Researcher: The binder covers a helical face and an adjoining proline-rich loop on a DNA alkylation repair protein from Actinomycetes.

The target sequence is VIFVAARPPPGGAPPAGWALTTERVAKRPDGLDLDALLDTVEQEMKDAPDRLQWAMNHCLAQIGIEHPAHRARALAIGERLEVLKDYPTPKGCTSPYAPVWITELVRRREGRDS

The starting 75-residue minibinder is MRERVFKILKRVAERKSEVLDFMLQMMPKAKSKEDVISQLESMSEEDLKILLKIVYLLFLEDEDDEEAKEYLKNN

Here is the predicted structure of the unmutated complex.
Amino acid sequence: VIFVAARPPPGGAPPAGWALTTERVAKRPDGLDLDALLDTVEQEMKDAPDRLQWAMNHCLAQIGIEHPAHRARALAIGERLEVLKDYPTPKGCTSPYAPVWITELVRRREGRDS
Amino acid sequence: MRERVFKILKRVAERKSEVLDFMLQMMPKAKSKEDVISQLESMSEEDLKILLKIVYLLFLEDEDDEEAKEYLKNN
């Protein structure tokens, strides 16, 4: 289990594999190679099929939200790829565009210091 | 129909904790499940449809919620 969980999904992995990885990024990151995940997203997300692209984007955002050491890289990837940059955002909700998603969650958590 | 999409989203948020967690991230003013449901109640049908599509793409397997799948095919 730990052996399997430490490996990033291959770029062509189904969306469910990326969803499990994203949950792990948030809840059980021990053993995950976050740099390898970011490598795969950087290389493959722009051209991924729709559901896989959304799953990769979610993982990218969670890495940036939950892991300060990788946040700058996650933001840079999101800004360069522009995946979901213009996706419609429901009124009163945060955009799914990863740079905005990351920035808003970080700001929200740091603002709670007050 | 607004009530239909609201009921789907409420049900999925109640059944799947990862959906609720996602909605809490997306909704800056929501701090609890009750806040999430309250925001869903206030949203237009158009905004609820956008949210349902995102939730569907991220979290719903083919068989997780047949009504959600059917709604998005027809709307």
């Amino acid at each position: 289990v730990i052996f399997v969980a430490a490996r990033p999904p291959p770029g062509g992995a189904p969306p469910a594999g990326w969803a499990l990885t994203t949950e792990r990024v948030a809840k059980r990151p021990d053993g995950l190679d976050l740099d390898a995940l970011l490598d795969t997203v950087e290389q493959e997300m722009k051209d991924a099929p729709d559901r896989l692209q959304w799953a990769m984007n979610h993982c990218l955002a969670q890495i940036g939200i939950e892991h300060p050491a990788h946040r700058a890289r996650a933001l840079a990837i999101g800004e360069r790829l522009e995946v979901l940059k213009d996706y419609p955002t429901p009124k009163g909700c945060t955009s799914p565009y990863a740079p905005v998603w990351i920035t808003e969650l970080v700001r929200r958590r740091e603002g709670r210091d007050s | 129909m607004r009530e239909r999409v609201f009921k789907i989203l409420k049900r999925v948020a109640e059944r799947k904790s990862e959906v609720l967690d996602f909605m809490l991230q997306m909704m800056p003013k929501a701090k609890s499940k009750e806040d999430v449901i309250s925001q869903l109640e206030s949203m237009s049908e158009e905004d609820l449809k956008i949210l349902l599509k995102i939730v569907y793409l991220l979290f719903l397997e083919d068989e997780d919620d047949e009504e959600a799948k059917e709604y998005l095919k027809n709307n």

Modeller: Every structure and outcome here is computed, not measured.

Researcher: The first candidate has Q25N, I50L and I54W. Binder Gln25 hydrogen-bonds to target Gln62 and Trp101, while its Ile50 and Ile54 lie against target Pro88/Pro90 and Trp54/Tyr87, respectively. Is binding more or less avid?

Modeller: Less avid, the predictions suggest. Both larger replacements find contacts, but Asn25 loses the hydrogen bonds, probably because it is too short.

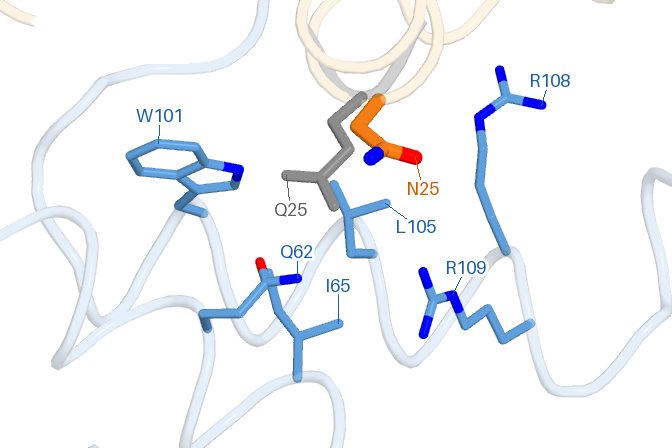
Q25N near target Gln62 and Trp101, with the old side chain gray, the new orange and target residues blue. Each close-up shows one of several predicted models, with close polar atoms joined by dashes; only those that persist from model to model count as bonds in the text.

Researcher: Suppose the parent, our best design so far, acquires R2K, L57Q and E61A. Its Arg2 has no steady contact, Leu57 meets target Trp54, and Glu61 grazes target Ala16. Which way does binding move?

Modeller: Upward, by prediction, so this becomes the parent. Gln57 adds a hydrogen bond to target Asp50. Ala61 nestles against target Arg51, which gains a salt bridge with binder Asp62. Trimming Glu61 may allow that pairing, though no change is isolated.

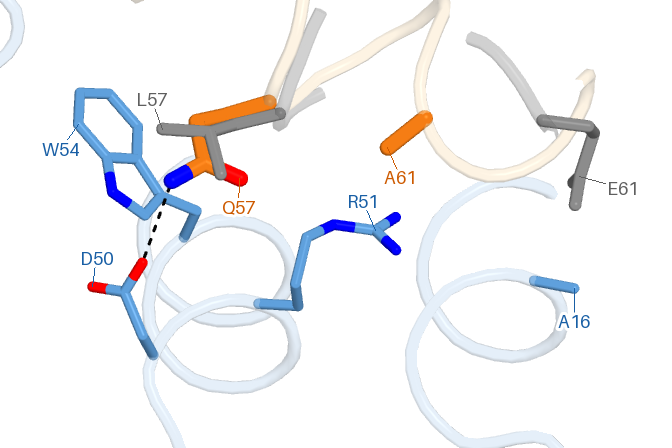
L57Q and E61A beside target Asp50, Arg51 and Trp54.

Researcher: Next are D21N, D47Q and D62S. Binder Asp21 brushes target Lys27, Asp47 hydrogen-bonds to the target's Lys91 backbone, and Asp62 makes that salt bridge. Does the association weaken or strengthen?

Modeller: It weakens in the model. The hydrogen bond and salt bridge both disappear, suggesting that these neutral replacements cannot do the carboxylates' work.

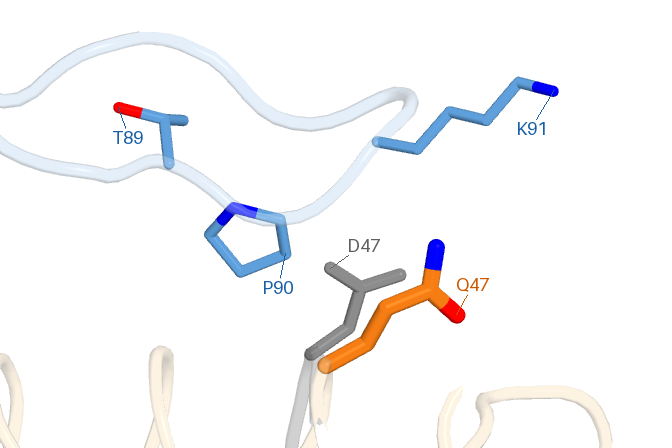
D47Q beside target Thr89, Pro90 and Lys91.

Researcher: What about avidity after P28H and M43W? Binder Pro28 rests against target Arg108, and Met43 skims target Pro90 and Cys93.

Modeller: Lower, as computed. His28 bonds backbone to backbone with target Gly92 and Trp43 presses against the target loop, but hydrogen bonds to target Gln62 and Arg108 go. The new contacts may shift the binder.

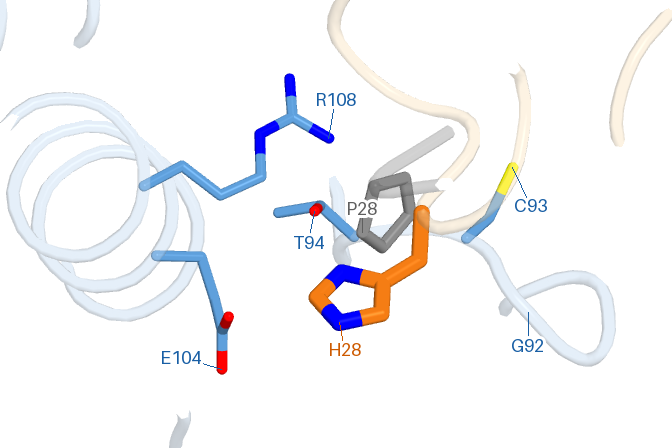
P28H near target Gly92 and Arg108.

Researcher: Imagine I54V, Q57F and L58I. All three parent residues touch target Trp54, and Gln57 also bonds to target Asp50. Where does binding go?

Modeller: Far down, the model predicts. All still touch the tryptophan, but Val54 no longer reaches target Pro96 and Phe57 cannot bond to Asp50. Two beta-branched replacements might also strain the helix.

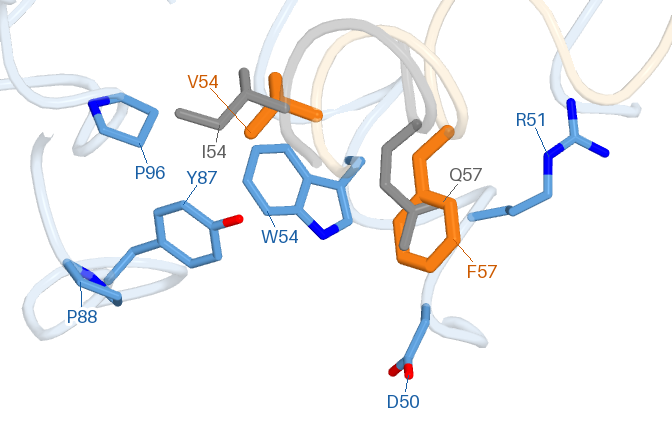
I54V and Q57F around target Asp50, Trp54 and Pro96.

Researcher: Do I54Q and D64G weaken or strengthen the association? Binder Ile54 touches target Trp54, Tyr87 and Pro96, while Asp64 has no steady partner.

Modeller: They are predicted to strengthen it, and both carry forward. Gln54 keeps only the two aromatic contacts and Gly64 makes none, so contacts don't explain the gain.

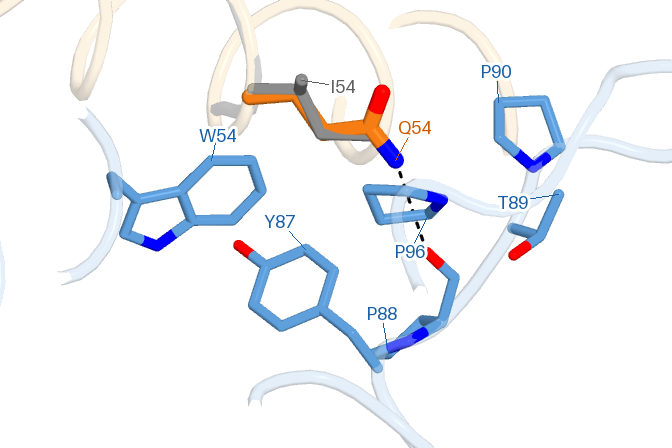
I54Q beside target Trp54, Tyr87 and Pro96.

Researcher: Now take M26F, I50G and Q54K. Binder Met26 touches target Trp101 and bonds backbone to backbone with target Thr94. Binder Ile50 covers the target prolines, and Gln54 the aromatics. More avid or less?

Modeller: Much less, it seems, since no reliable complex is predicted. Glycine removes a nonpolar contact surface, but three interface positions change together, so the cause is uncertain.

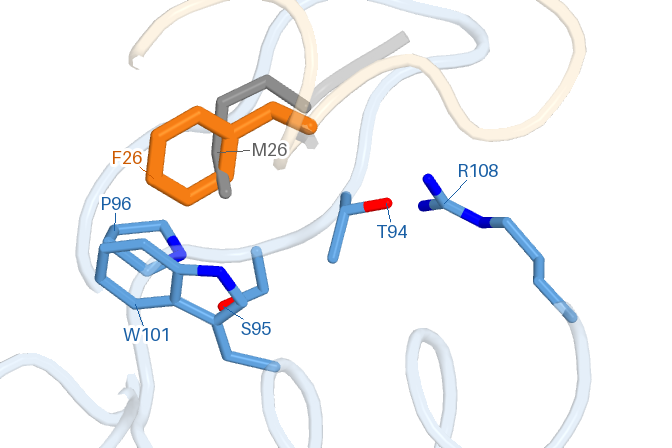
M26F near target Thr94 and Trp101, overlaid on the earlier design's pose.

Researcher: If the parent takes R4E, K31D and L51M, where does binding head? Only Leu51 touches the target, lightly, at Pro90.

Modeller: Probably nowhere; the prediction stays flat. Met51 leans against that proline and Asp31 grazes target Arg112, apparently too peripheral to matter. The parent stays.

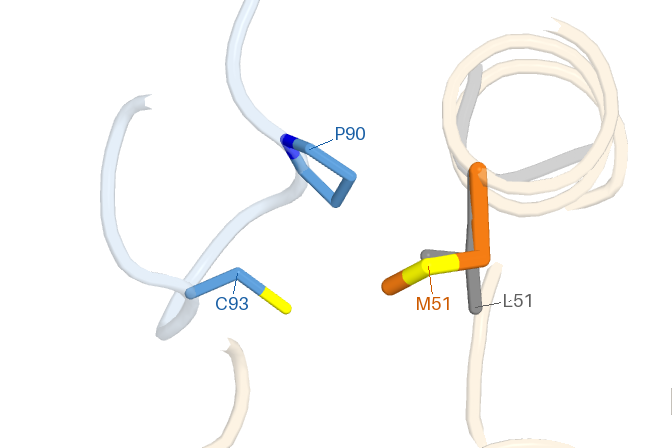
L51M beside target Pro90 and Cys93.

Researcher: How do Q54R, Q57E and L58P affect the association? All three parent residues flank target Trp54, and Leu58 also meets target His58.

Modeller: They weaken it greatly in the model. Arg54 gains a hydrogen bond to the target's Thr94 backbone and Glu57 reaches target Arg51, but Pro58 loses both contacts. Proline plausibly disrupts the helix too.

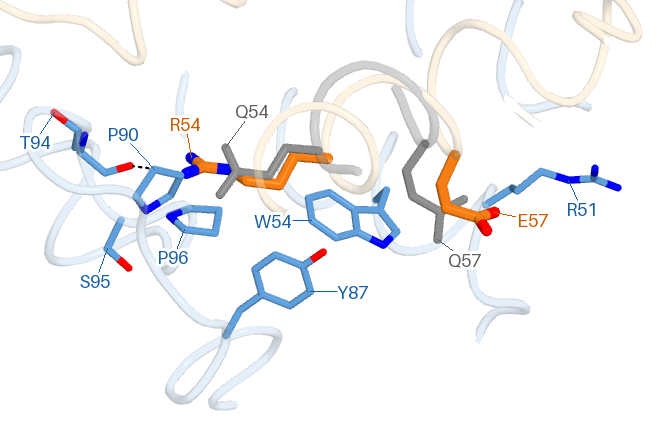
Q54R and Q57E near target Arg51, Trp54 and Thr94.

Researcher: After D21S and I50K, is the binder more or less avid? Its Asp21 just reaches target Lys27, and Ile50 sits against target Pro88 and Pro90.

Modeller: Far less, by prediction. Lys50 still meets the prolines, but the binder loses contact with target His58 and its hydrogen bond to target Trp101. A charge may suit those nonpolar rings poorly.

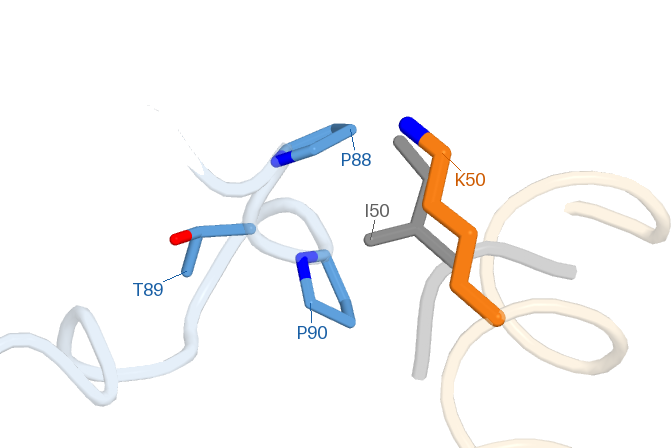
I50K beside target Pro88, Thr89 and Pro90.

Researcher: Suppose instead P28M and I50V, replacing the binder's contacts with target Arg108 and those prolines. Which direction?

Modeller: Steeply downward, most likely, as the model finds no trustworthy placement. Valine may be too short, or the binder's loop may need proline's rigidity.

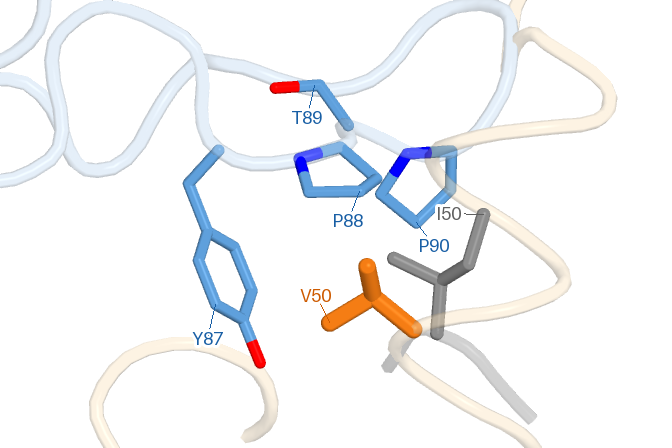
I50V near target Pro88 and Pro90, overlaid on the earlier design's pose.

Researcher: Do D21E and Q25T strengthen or weaken things? Binder Asp21 grazes target Lys27, while Gln25 bonds to target Gln62, Trp101 and Arg108.

Modeller: The predicted association is much weaker. Glu21 still grazes the lysine, but Thr25 merely rests against Trp101, its hydrogen bonds gone. As with asparagine, lost reach is a likely cause.

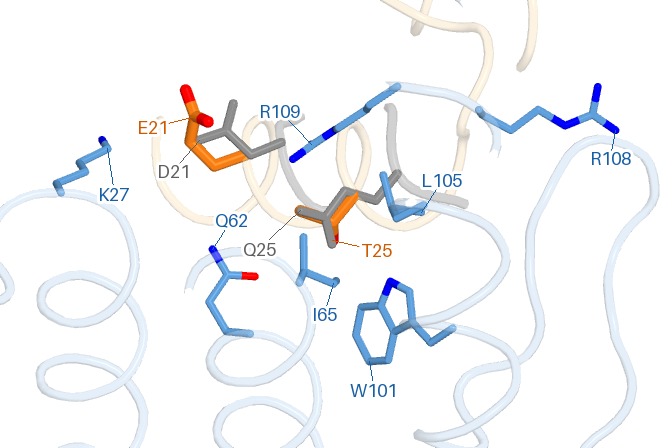
Q25T and D21E near target Lys27, Gln62 and Trp101.

Researcher: What happens to avidity with M27F, D47W and L51I? Binder Met27 and Leu51 make only glancing contacts, while Asp47 bonds to the target's Lys91 backbone.

Modeller: It is expected to fall sharply, with no dependable complex emerging. Tryptophan removes the carboxylate and may crowd the target loop, though the other changes could contribute.

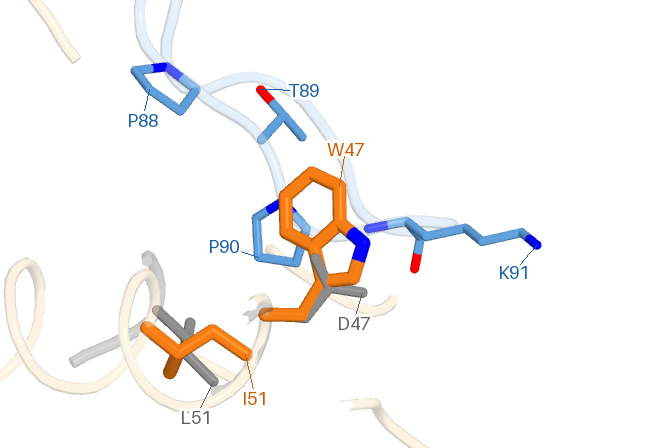
D47W and L51I near target Pro90 and Lys91, overlaid on the earlier design's pose.

Researcher: Give the parent V12A, V19A and L51M. Neither valine has a steady target contact, and Leu51 brushes target Pro90. Does binding move?

Modeller: Predicted binding stays level, so the parent remains. The alanines make no steady contact either, and Met51 only skims target Pro90 and Cys93, again suggesting a tolerant edge.

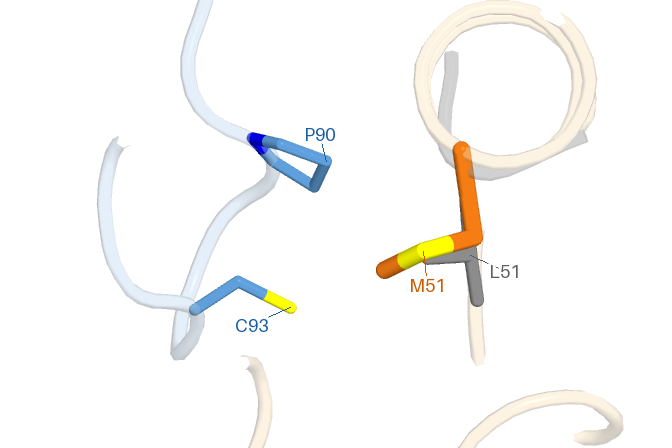
L51M near target Pro90 and Cys93.

Researcher: And L51F with L58D, stronger or weaker? Binder Leu51 grazes target Pro90, and Leu58 lies against target Trp54 and His58.

Modeller: Weaker, as modelled. Phe51 stays marginal. Asp58 hydrogen-bonds to the histidine but leaves the tryptophan, probably a poor trade for nonpolar packing.

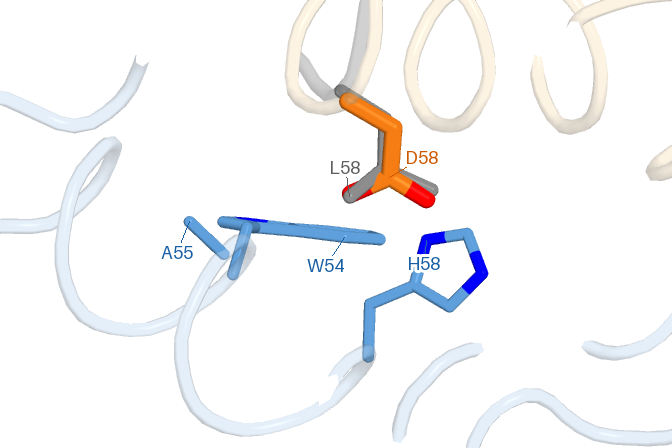
L58D beside target Trp54, Ala55 and His58.

Researcher: Consider M26V, M27W and M43V. Binder Met26 meets target Thr94 and Trp101, Met27 brushes target Cys93 and Arg108, and Met43 touches target Pro90. More avid or less?

Modeller: Much less, it seems; the prediction yields no credible arrangement. Valines may lack methionine's reach and tryptophan may not fit, but these effects cannot be separated.

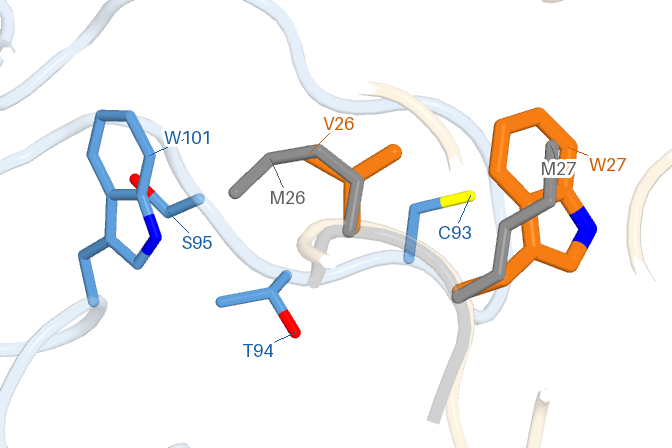
M26V and M27W near target Cys93, Thr94 and Trp101, overlaid on the earlier design's pose.

Researcher: Which design is best overall?

Modeller: The one carrying R2K, I54Q, L57Q, E61A and D64G. Its interface is confidently modelled, and it is predicted to bind far better than the start.

Its sequence is MKERVFKILKRVAERKSEVLDFMLQMMPKAKSKEDVISQLESMSEEDLKILLKQVYQLFLADEGDEEAKEYLKNN

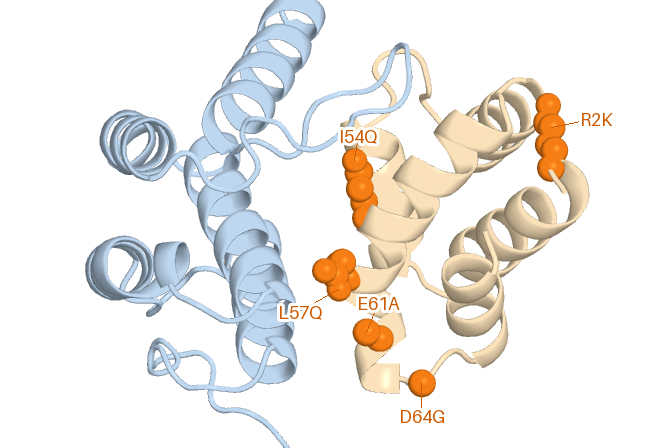
The final complex, target pale blue and binder pale orange, with side chains that differ from the start as orange spheres.

Researcher: So what does this target want?

Modeller: Around target Trp101, the predictions favor binder Phe22, flexible Met26, and Gln25, whose long amide also reaches target Gln62. Along the target's proline-rich loop, they favor nonpolar Ile50 and hydrogen-bonding Asp47. Around target Trp54 and His58, they favor neutral glutamines at binder positions 54 and 57, with hydrophobic Leu58 and Phe59. At target Arg51, they favor small Ala61 beside acidic Asp62.

They argue against shortening binder residue 25, replacing its Ile50, Met26 or Pro28, or putting charge or proline at its position 58. Since every candidate combines changes, these preferences are inferences.